User: A lone phenylalanine sits among the mostly polar and charged residues of this site on a GatB/YqeY domain-containing protein from a Candidatus Manganitrophaceae bacterium.

The target is MGLKEQLKSDMKTAMRSRDQERVSVIRLLISTIKNKEIEKGKDVVLSDDDVLALIVTAAKQRRESITQFKDAGRDELAEKESRELQILSSYLPEPLSEEALREKVKAAIAATGITEMKDMGQVMKTLVPALRGRAEGDAIRRMLQSCL

The starting minibinder is DEDEDEEEERANRSILRLVERLFERFEAAASHDREAAETALRILMRLLDSSGDDDEPAFDRYAELRRRYRIDV

Folding the sequences together gives this model.
Amino acid sequence: MGLKEQLKSDMKTAMRSRDQERVSVIRLLISTIKNKEIEKGKDVVLSDDDVLALIVTAAKQRRESITQFKDAGRDELAEKESRELQILSSYLPEPLSEEALREKVKAAIAATGITEMKDMGQVMKTLVPALRGRAEGDAIRRMLQSCL
Amino acid sequence: DEDEDEEEERANRSILRLVERLFERFEAAASHDREAAETALRILMRLLDSSGDDDEPAFDRYAELRRRYRIDV
């Protein structure tokens, strides 16, 4: 079952259980998917990887909102965004611990044989897509730098 | 109470500054970074909805930008 179909099924379940917050989050995701499909052309259907990327973006937006609301002293709004972030995160793979990320980065260095900072782009091009949803690009970059 | 009035005025100025910064962030991003533009409008939506005052000029500007750029928040 594809991720888009899972979202549609979960929205129906949330509507039946009157979980309005979950309905709101999933409805917005489905709308975003639909808009992206229209942008790409007639009869385009996003892949599971495309849908995952949209969920990652939505989660990132919630993390930025949380920071802004906390900095402005609006903790109640930050909590509302945090609950939405938890809903979105349930569709993402389990995040990597710092130790697990370090091990994957060290393995990539060993596999490619790079030793210099100028070669990081080569490794990043492989690591970022492979770890999408499990580690942020900046965290991957910082860990790669620290392991060289 | 002078101290309480001054605190309220300071908090209001802080929120107004945040609103202005968010509009500036949106304008800076709107043509080339849709994710950043969407984030700015989402934060604005939450702030303006929590005020409960739809007559604010900021709400009108937010609503027009949301409509013009077809941003769902």

How do they meet?

Model: All structures and outcomes here are computed, with no experimental check. The binder's second helix makes most contacts: I43, R46 and L47 lie against that phenylalanine, target F69, while R42 and R46 form salt bridges with target E81 and E84. Each design makes substitutions in the incumbent, the best binder so far.

User: What does R42L+S50Q do?

Model: Predicted binding is weaker. Leucine cannot keep R42's salt bridges, and S50 has a hydrogen bond to target R74 at stake. The design has no reliable placement on the target, so its new contacts are unknown.

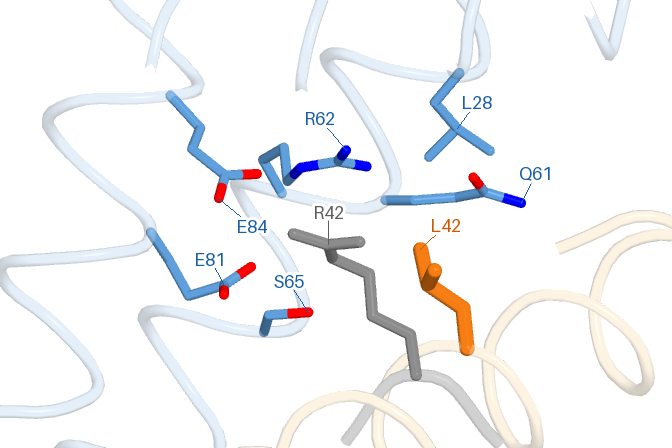
R42L near target R62, E81 and E84, with the old side chain gray, the new one orange and target residues blue. Only one of the repeated predictions is pictured each time, with dashes for its possible hydrogen bonds; only those that persist from model to model count as bonds in the text.

User: And I15N+E35D?

Model: It comes out behind in the prediction. I15 only grazes target R74, while E35 hydrogen-bonds to target T57. The shorter aspartate may not reach, but no dependable pose confirms this.

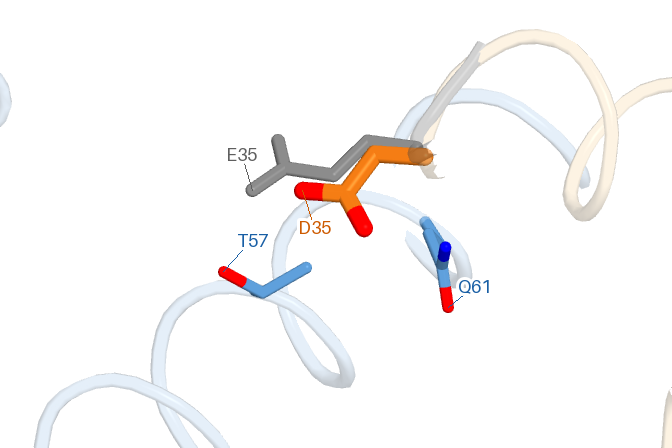
E35D overlaid on the incumbent's pose, with target T57 and Q61.

User: What about I15L+V73T?

Model: This is a poorer predicted binder, with uncertain docking. I15 and V73 merely brush target R74 and L28, respectively, so the contacts offer little explanation.

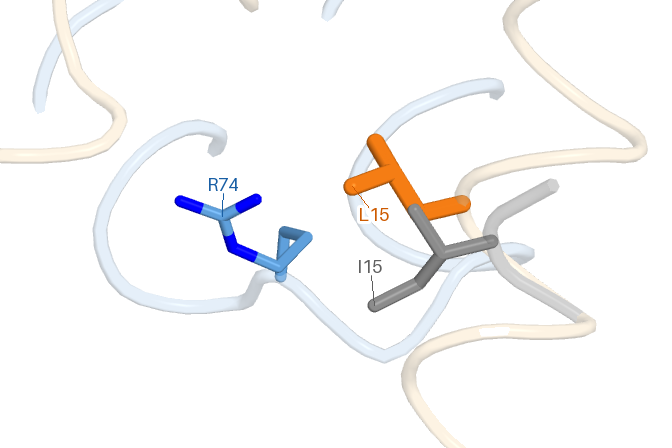
I15L beside target R74.

User: How does I15N+R25A+R46L+D72L fare?

Model: Predicted binding is far weaker, with no settled pose. R46's salt bridges become impossible, as does D72's side-chain hydrogen bonding to target S31. I15 and R25 are peripheral. Losing R46 is a plausible cause, though not isolated.

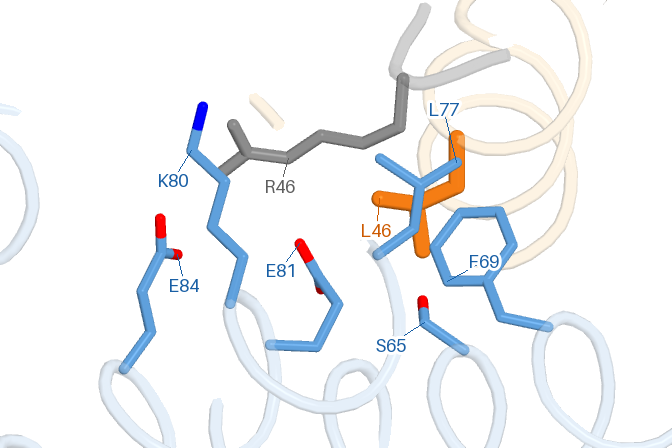
R46L overlaid on the incumbent's pose, near target F69, E81 and E84.

User: What happens with A11E+R42F?

Model: It is predicted to be advantageous and becomes the incumbent. F42 packs against target Q61 and R62, giving up salt bridges but perhaps relieving repulsion from R62. Position 11 has no steady contact before or after.

The first helix also engages: S14 hydrogen-bonds to the backbone of target A72, and L18 meets target F69 and A72. Some contacts go, including S50's bond to target R74. Neither substitution can be credited alone.

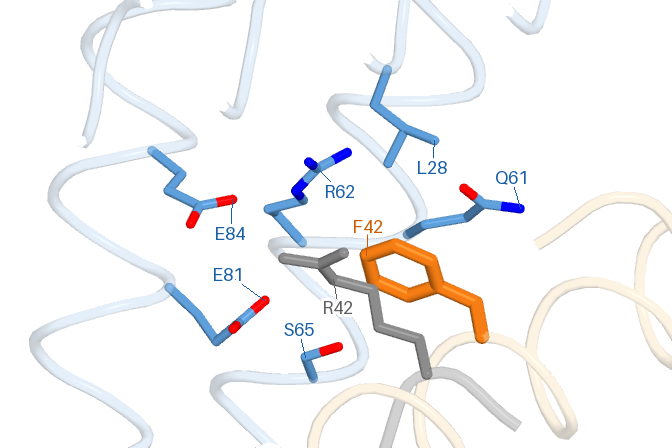
R42F with target Q61, R62, E81 and E84.

User: What about R21K?

Model: It is predicted to be tolerated. Lysine hydrogen-bonds to target Q68, which arginine hardly reaches, but the ranking is about level and the incumbent stays.

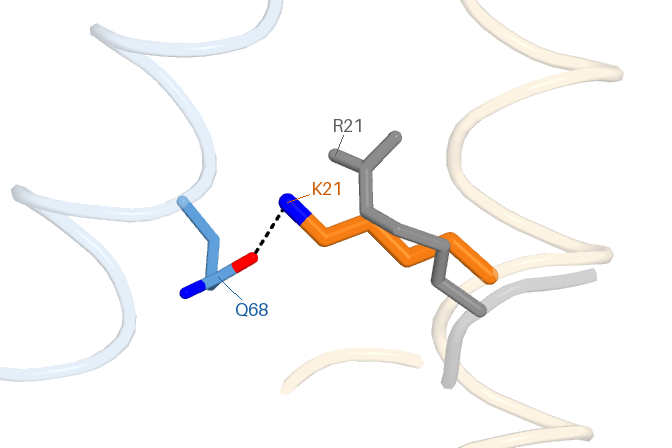
R21K beside target Q68.

User: And E38P?

Model: It is expected to reduce affinity sharply, leaving no credible pose. E38 now only skims target Q61, so the likelier cause is proline disrupting the second helix, since it lacks the backbone hydrogen-bond donor a helix needs.

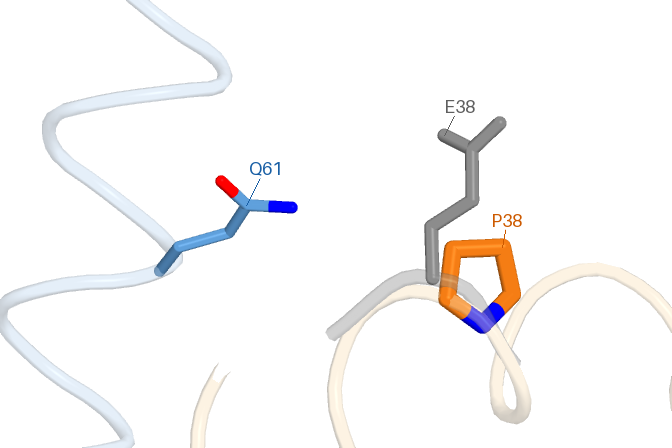
E38P beside target Q61.

User: How does I15Y+E38Y+R46Q+L47V compare?

Model: It comes out far behind in the prediction and cannot be placed reliably. Tyrosines add bulk near target R74 and Q61, glutamine removes R46's charge, and valine alters the packing at target F69. Any could contribute.

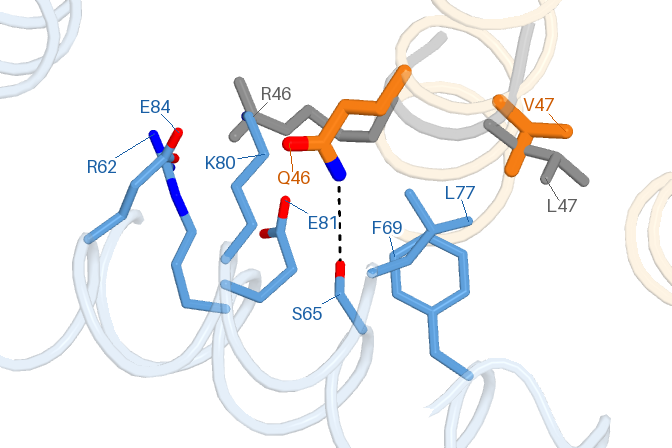
R46Q+L47V with target F69, E81 and E84.

User: What does F42L+D72N do?

Model: It is predicted to be very damaging, with docking unresolved. Leucine may cover target Q61 and R62 less well than a flat ring, but D72, which now hydrogen-bonds to target N35, changes too.

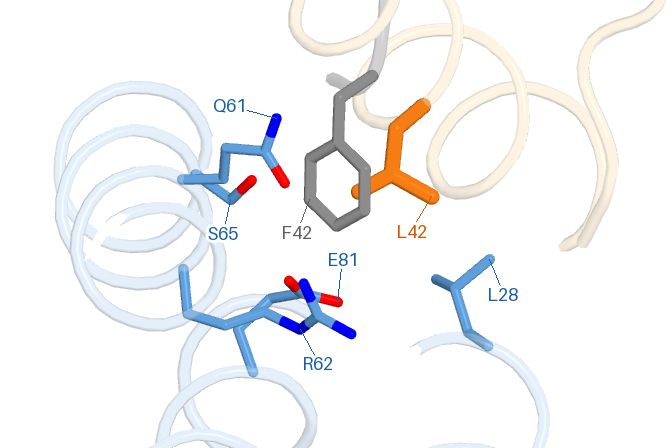
F42L near target Q61 and R62.

User: And E35I+F42I?

Model: Predicted binding is much weaker, with no trustworthy pose. Isoleucine cannot keep E35's current salt bridge to target K60, and position 42 loses its ring. The effects cannot be separated.

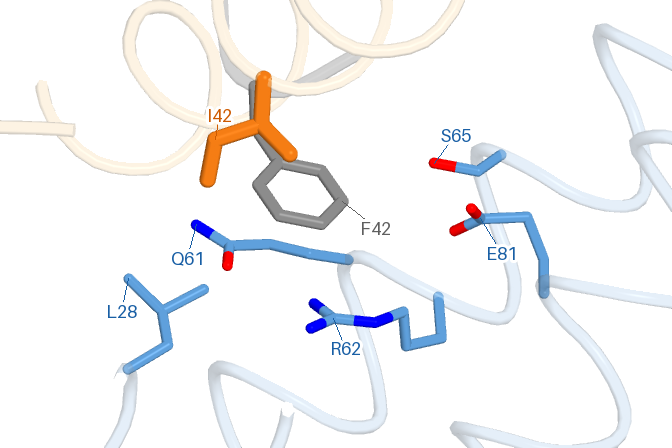
F42I near target Q61 and R62.

User: What about S14Q?

Model: Predicted binding is essentially unchanged, so the incumbent stands. Serine's bond to the backbone of target A72 fades to a light touch with glutamine, and L18 loses its packing there. Those contacts appear dispensable.

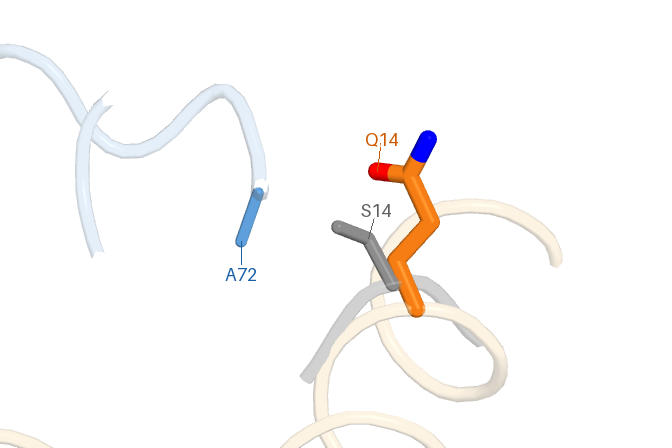
S14Q beside target A72.

User: How does I15F+L18F+E35Q+F42I fare?

Model: It is a far poorer predicted binder, with no clear placement. Larger rings might crowd target R74, F69 and A72, where I15 and L18 pack, while E35's charge and F42's ring both disappear.

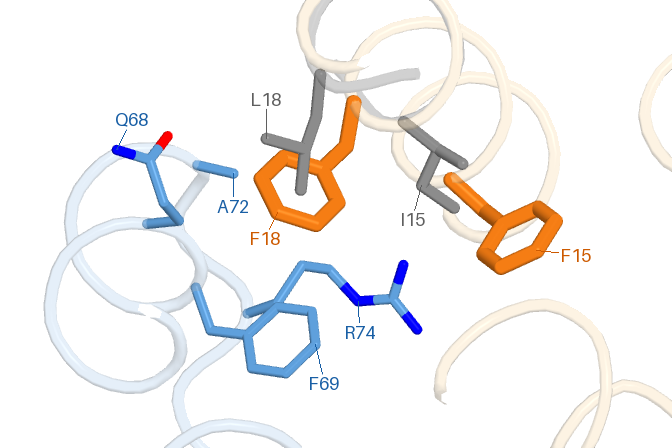
L18F+I15F with target F69, A72 and R74.

User: What happens with L47A?

Model: It is expected to enhance affinity and becomes the incumbent. Alanine still touches target F69, and I15 now reaches that ring as I43 leaves it. E11 gains packing against target R74, and S50 against target L77. The smaller side chain probably lets the neighboring residues settle closer.

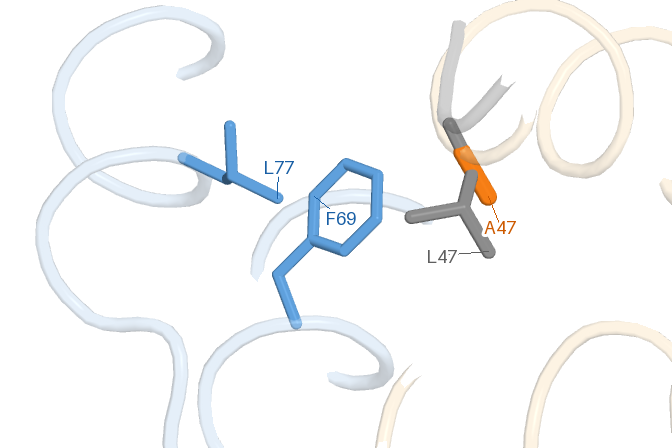
L47A with target F69 and L77.

User: And A47D?

Model: It is predicted to be severely damaging, and no convincing pose remains. A carboxylate replaces the methyl against target F69, and burying charge beside that ring is probably costly.

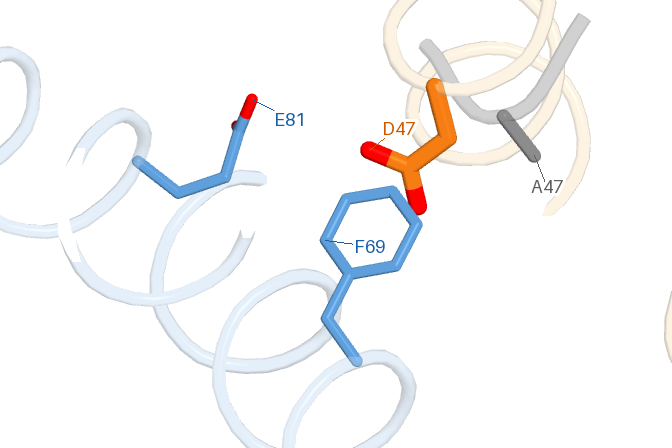
A47D overlaid on the incumbent's pose, with target F69 and E81.

User: What does L22Q do?

Model: It comes out level in the prediction and is not kept. Leucine has no steady target contact, whereas glutamine hydrogen-bonds to target Q68, perhaps only replacing a bond to water.

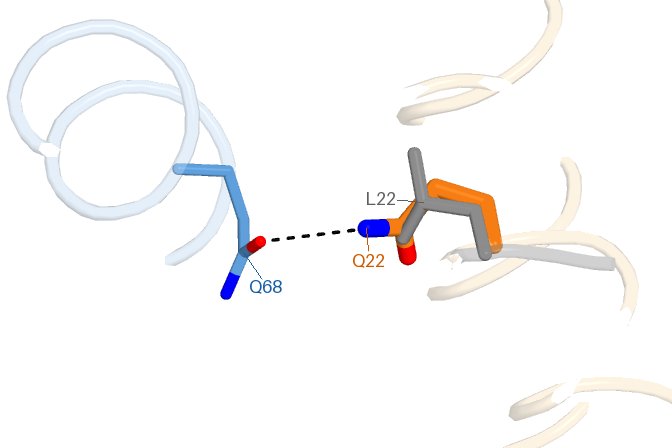
L22Q beside target Q68.

User: What about S14Q+R21K+S51L+D72H?

Model: This is a better predicted binder and the new incumbent. Q14 keeps the bond to target A72's backbone, and K21 gains one to target Q68. Position 51 makes no steady contact either way, and H72 loses the bond to target N35. Elsewhere, E11 gains a backbone hydrogen bond with target R74, and I15 packs against target L77.

The first helix may be better seated. S14Q and R21K were each neutral on an earlier incumbent, and no single substitution can take the credit.

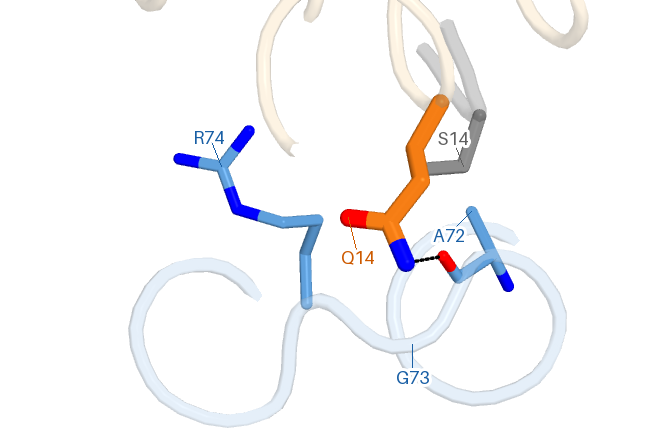
S14Q with target A72, G73 and R74.

User: How does E11W+R34Y+R46V+A47V compare?

Model: It is expected to reduce affinity greatly, and its placement is uncertain. It removes the charges pairing R34 with target E39 and R46 with target E81 and E84. It also adds bulk beside target R74 and F69, so several causes are possible.

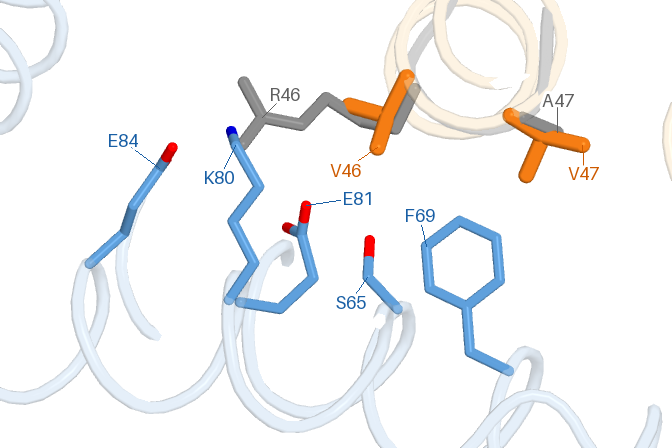
R46V+A47V overlaid on the incumbent's pose, near target F69, E81 and E84.

User: And L22Q on this incumbent?

Model: Again it is predicted to be tolerated, and the incumbent holds. Glutamine adds the bond to target Q68 that leucine lacks, without evident benefit.

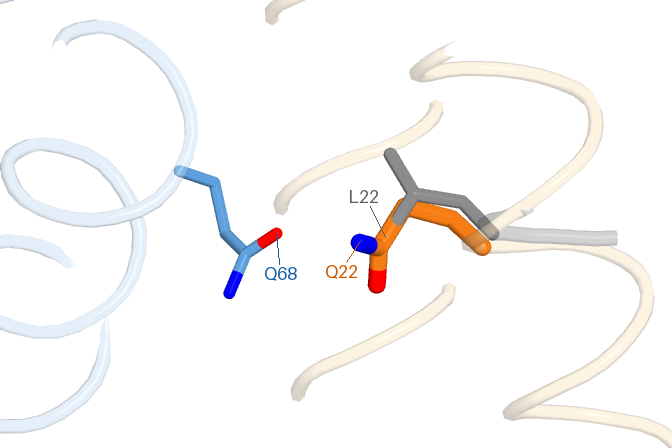
L22Q next to target Q68.

User: What does R25E do?

Model: Predicted binding stays about the same, so it is not carried forward. Arginine just grazes target E64 and Q68, while glutamate hydrogen-bonds to Q68. The charge here seems to matter little.

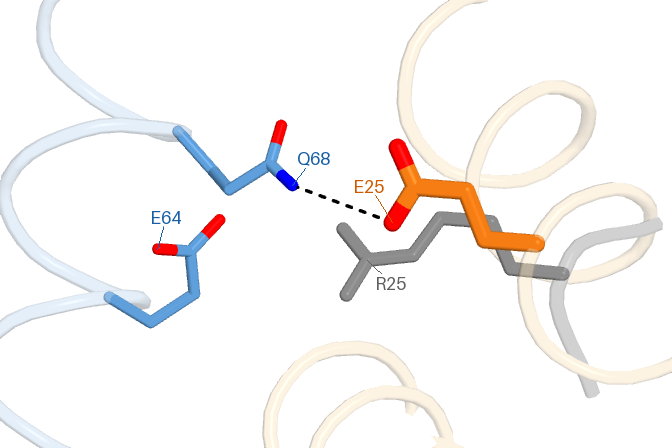
R25E with target E64 and Q68.

User: Which design is best overall?

Model: The one carrying A11E+S14Q+R21K+R42F+L47A+S51L+D72H, which ranks far above the start and has a confidently predicted interface.

Its sequence is DEDEDEEEERENRQILRLVEKLFERFEAAASHDREAAETALFILMRALDSLGDDDEPAFDRYAELRRRYRIHV

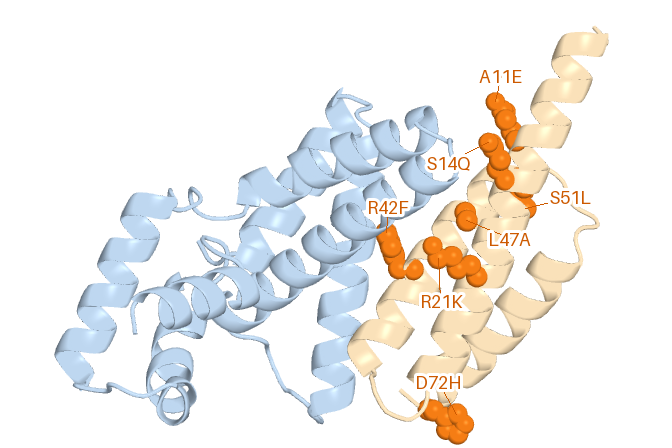
The final complex, with the target pale blue, the binder pale orange and side chains that differ from the start as orange spheres.

User: What does this target want from a binder?

Model: The predictions favor nonpolar packing around target F69, from binder I15, L18 and a small residue at 47, where alanine beats leucine. Alongside, binder T39 and I43 cover target E64, and the first helix meets the loop at target R74.

They also favor phenylalanine at binder 42 against target Q61 and R62, arginine at 46 facing target E81 and E84, and glutamate at 35 facing target K60. These preferences are less certain, because those positions only change alongside others.

Extra hydrogen bonds to target Q68 bring no predicted gain on their own. The clearest things to avoid are a negative charge at binder 47 and proline within the second helix.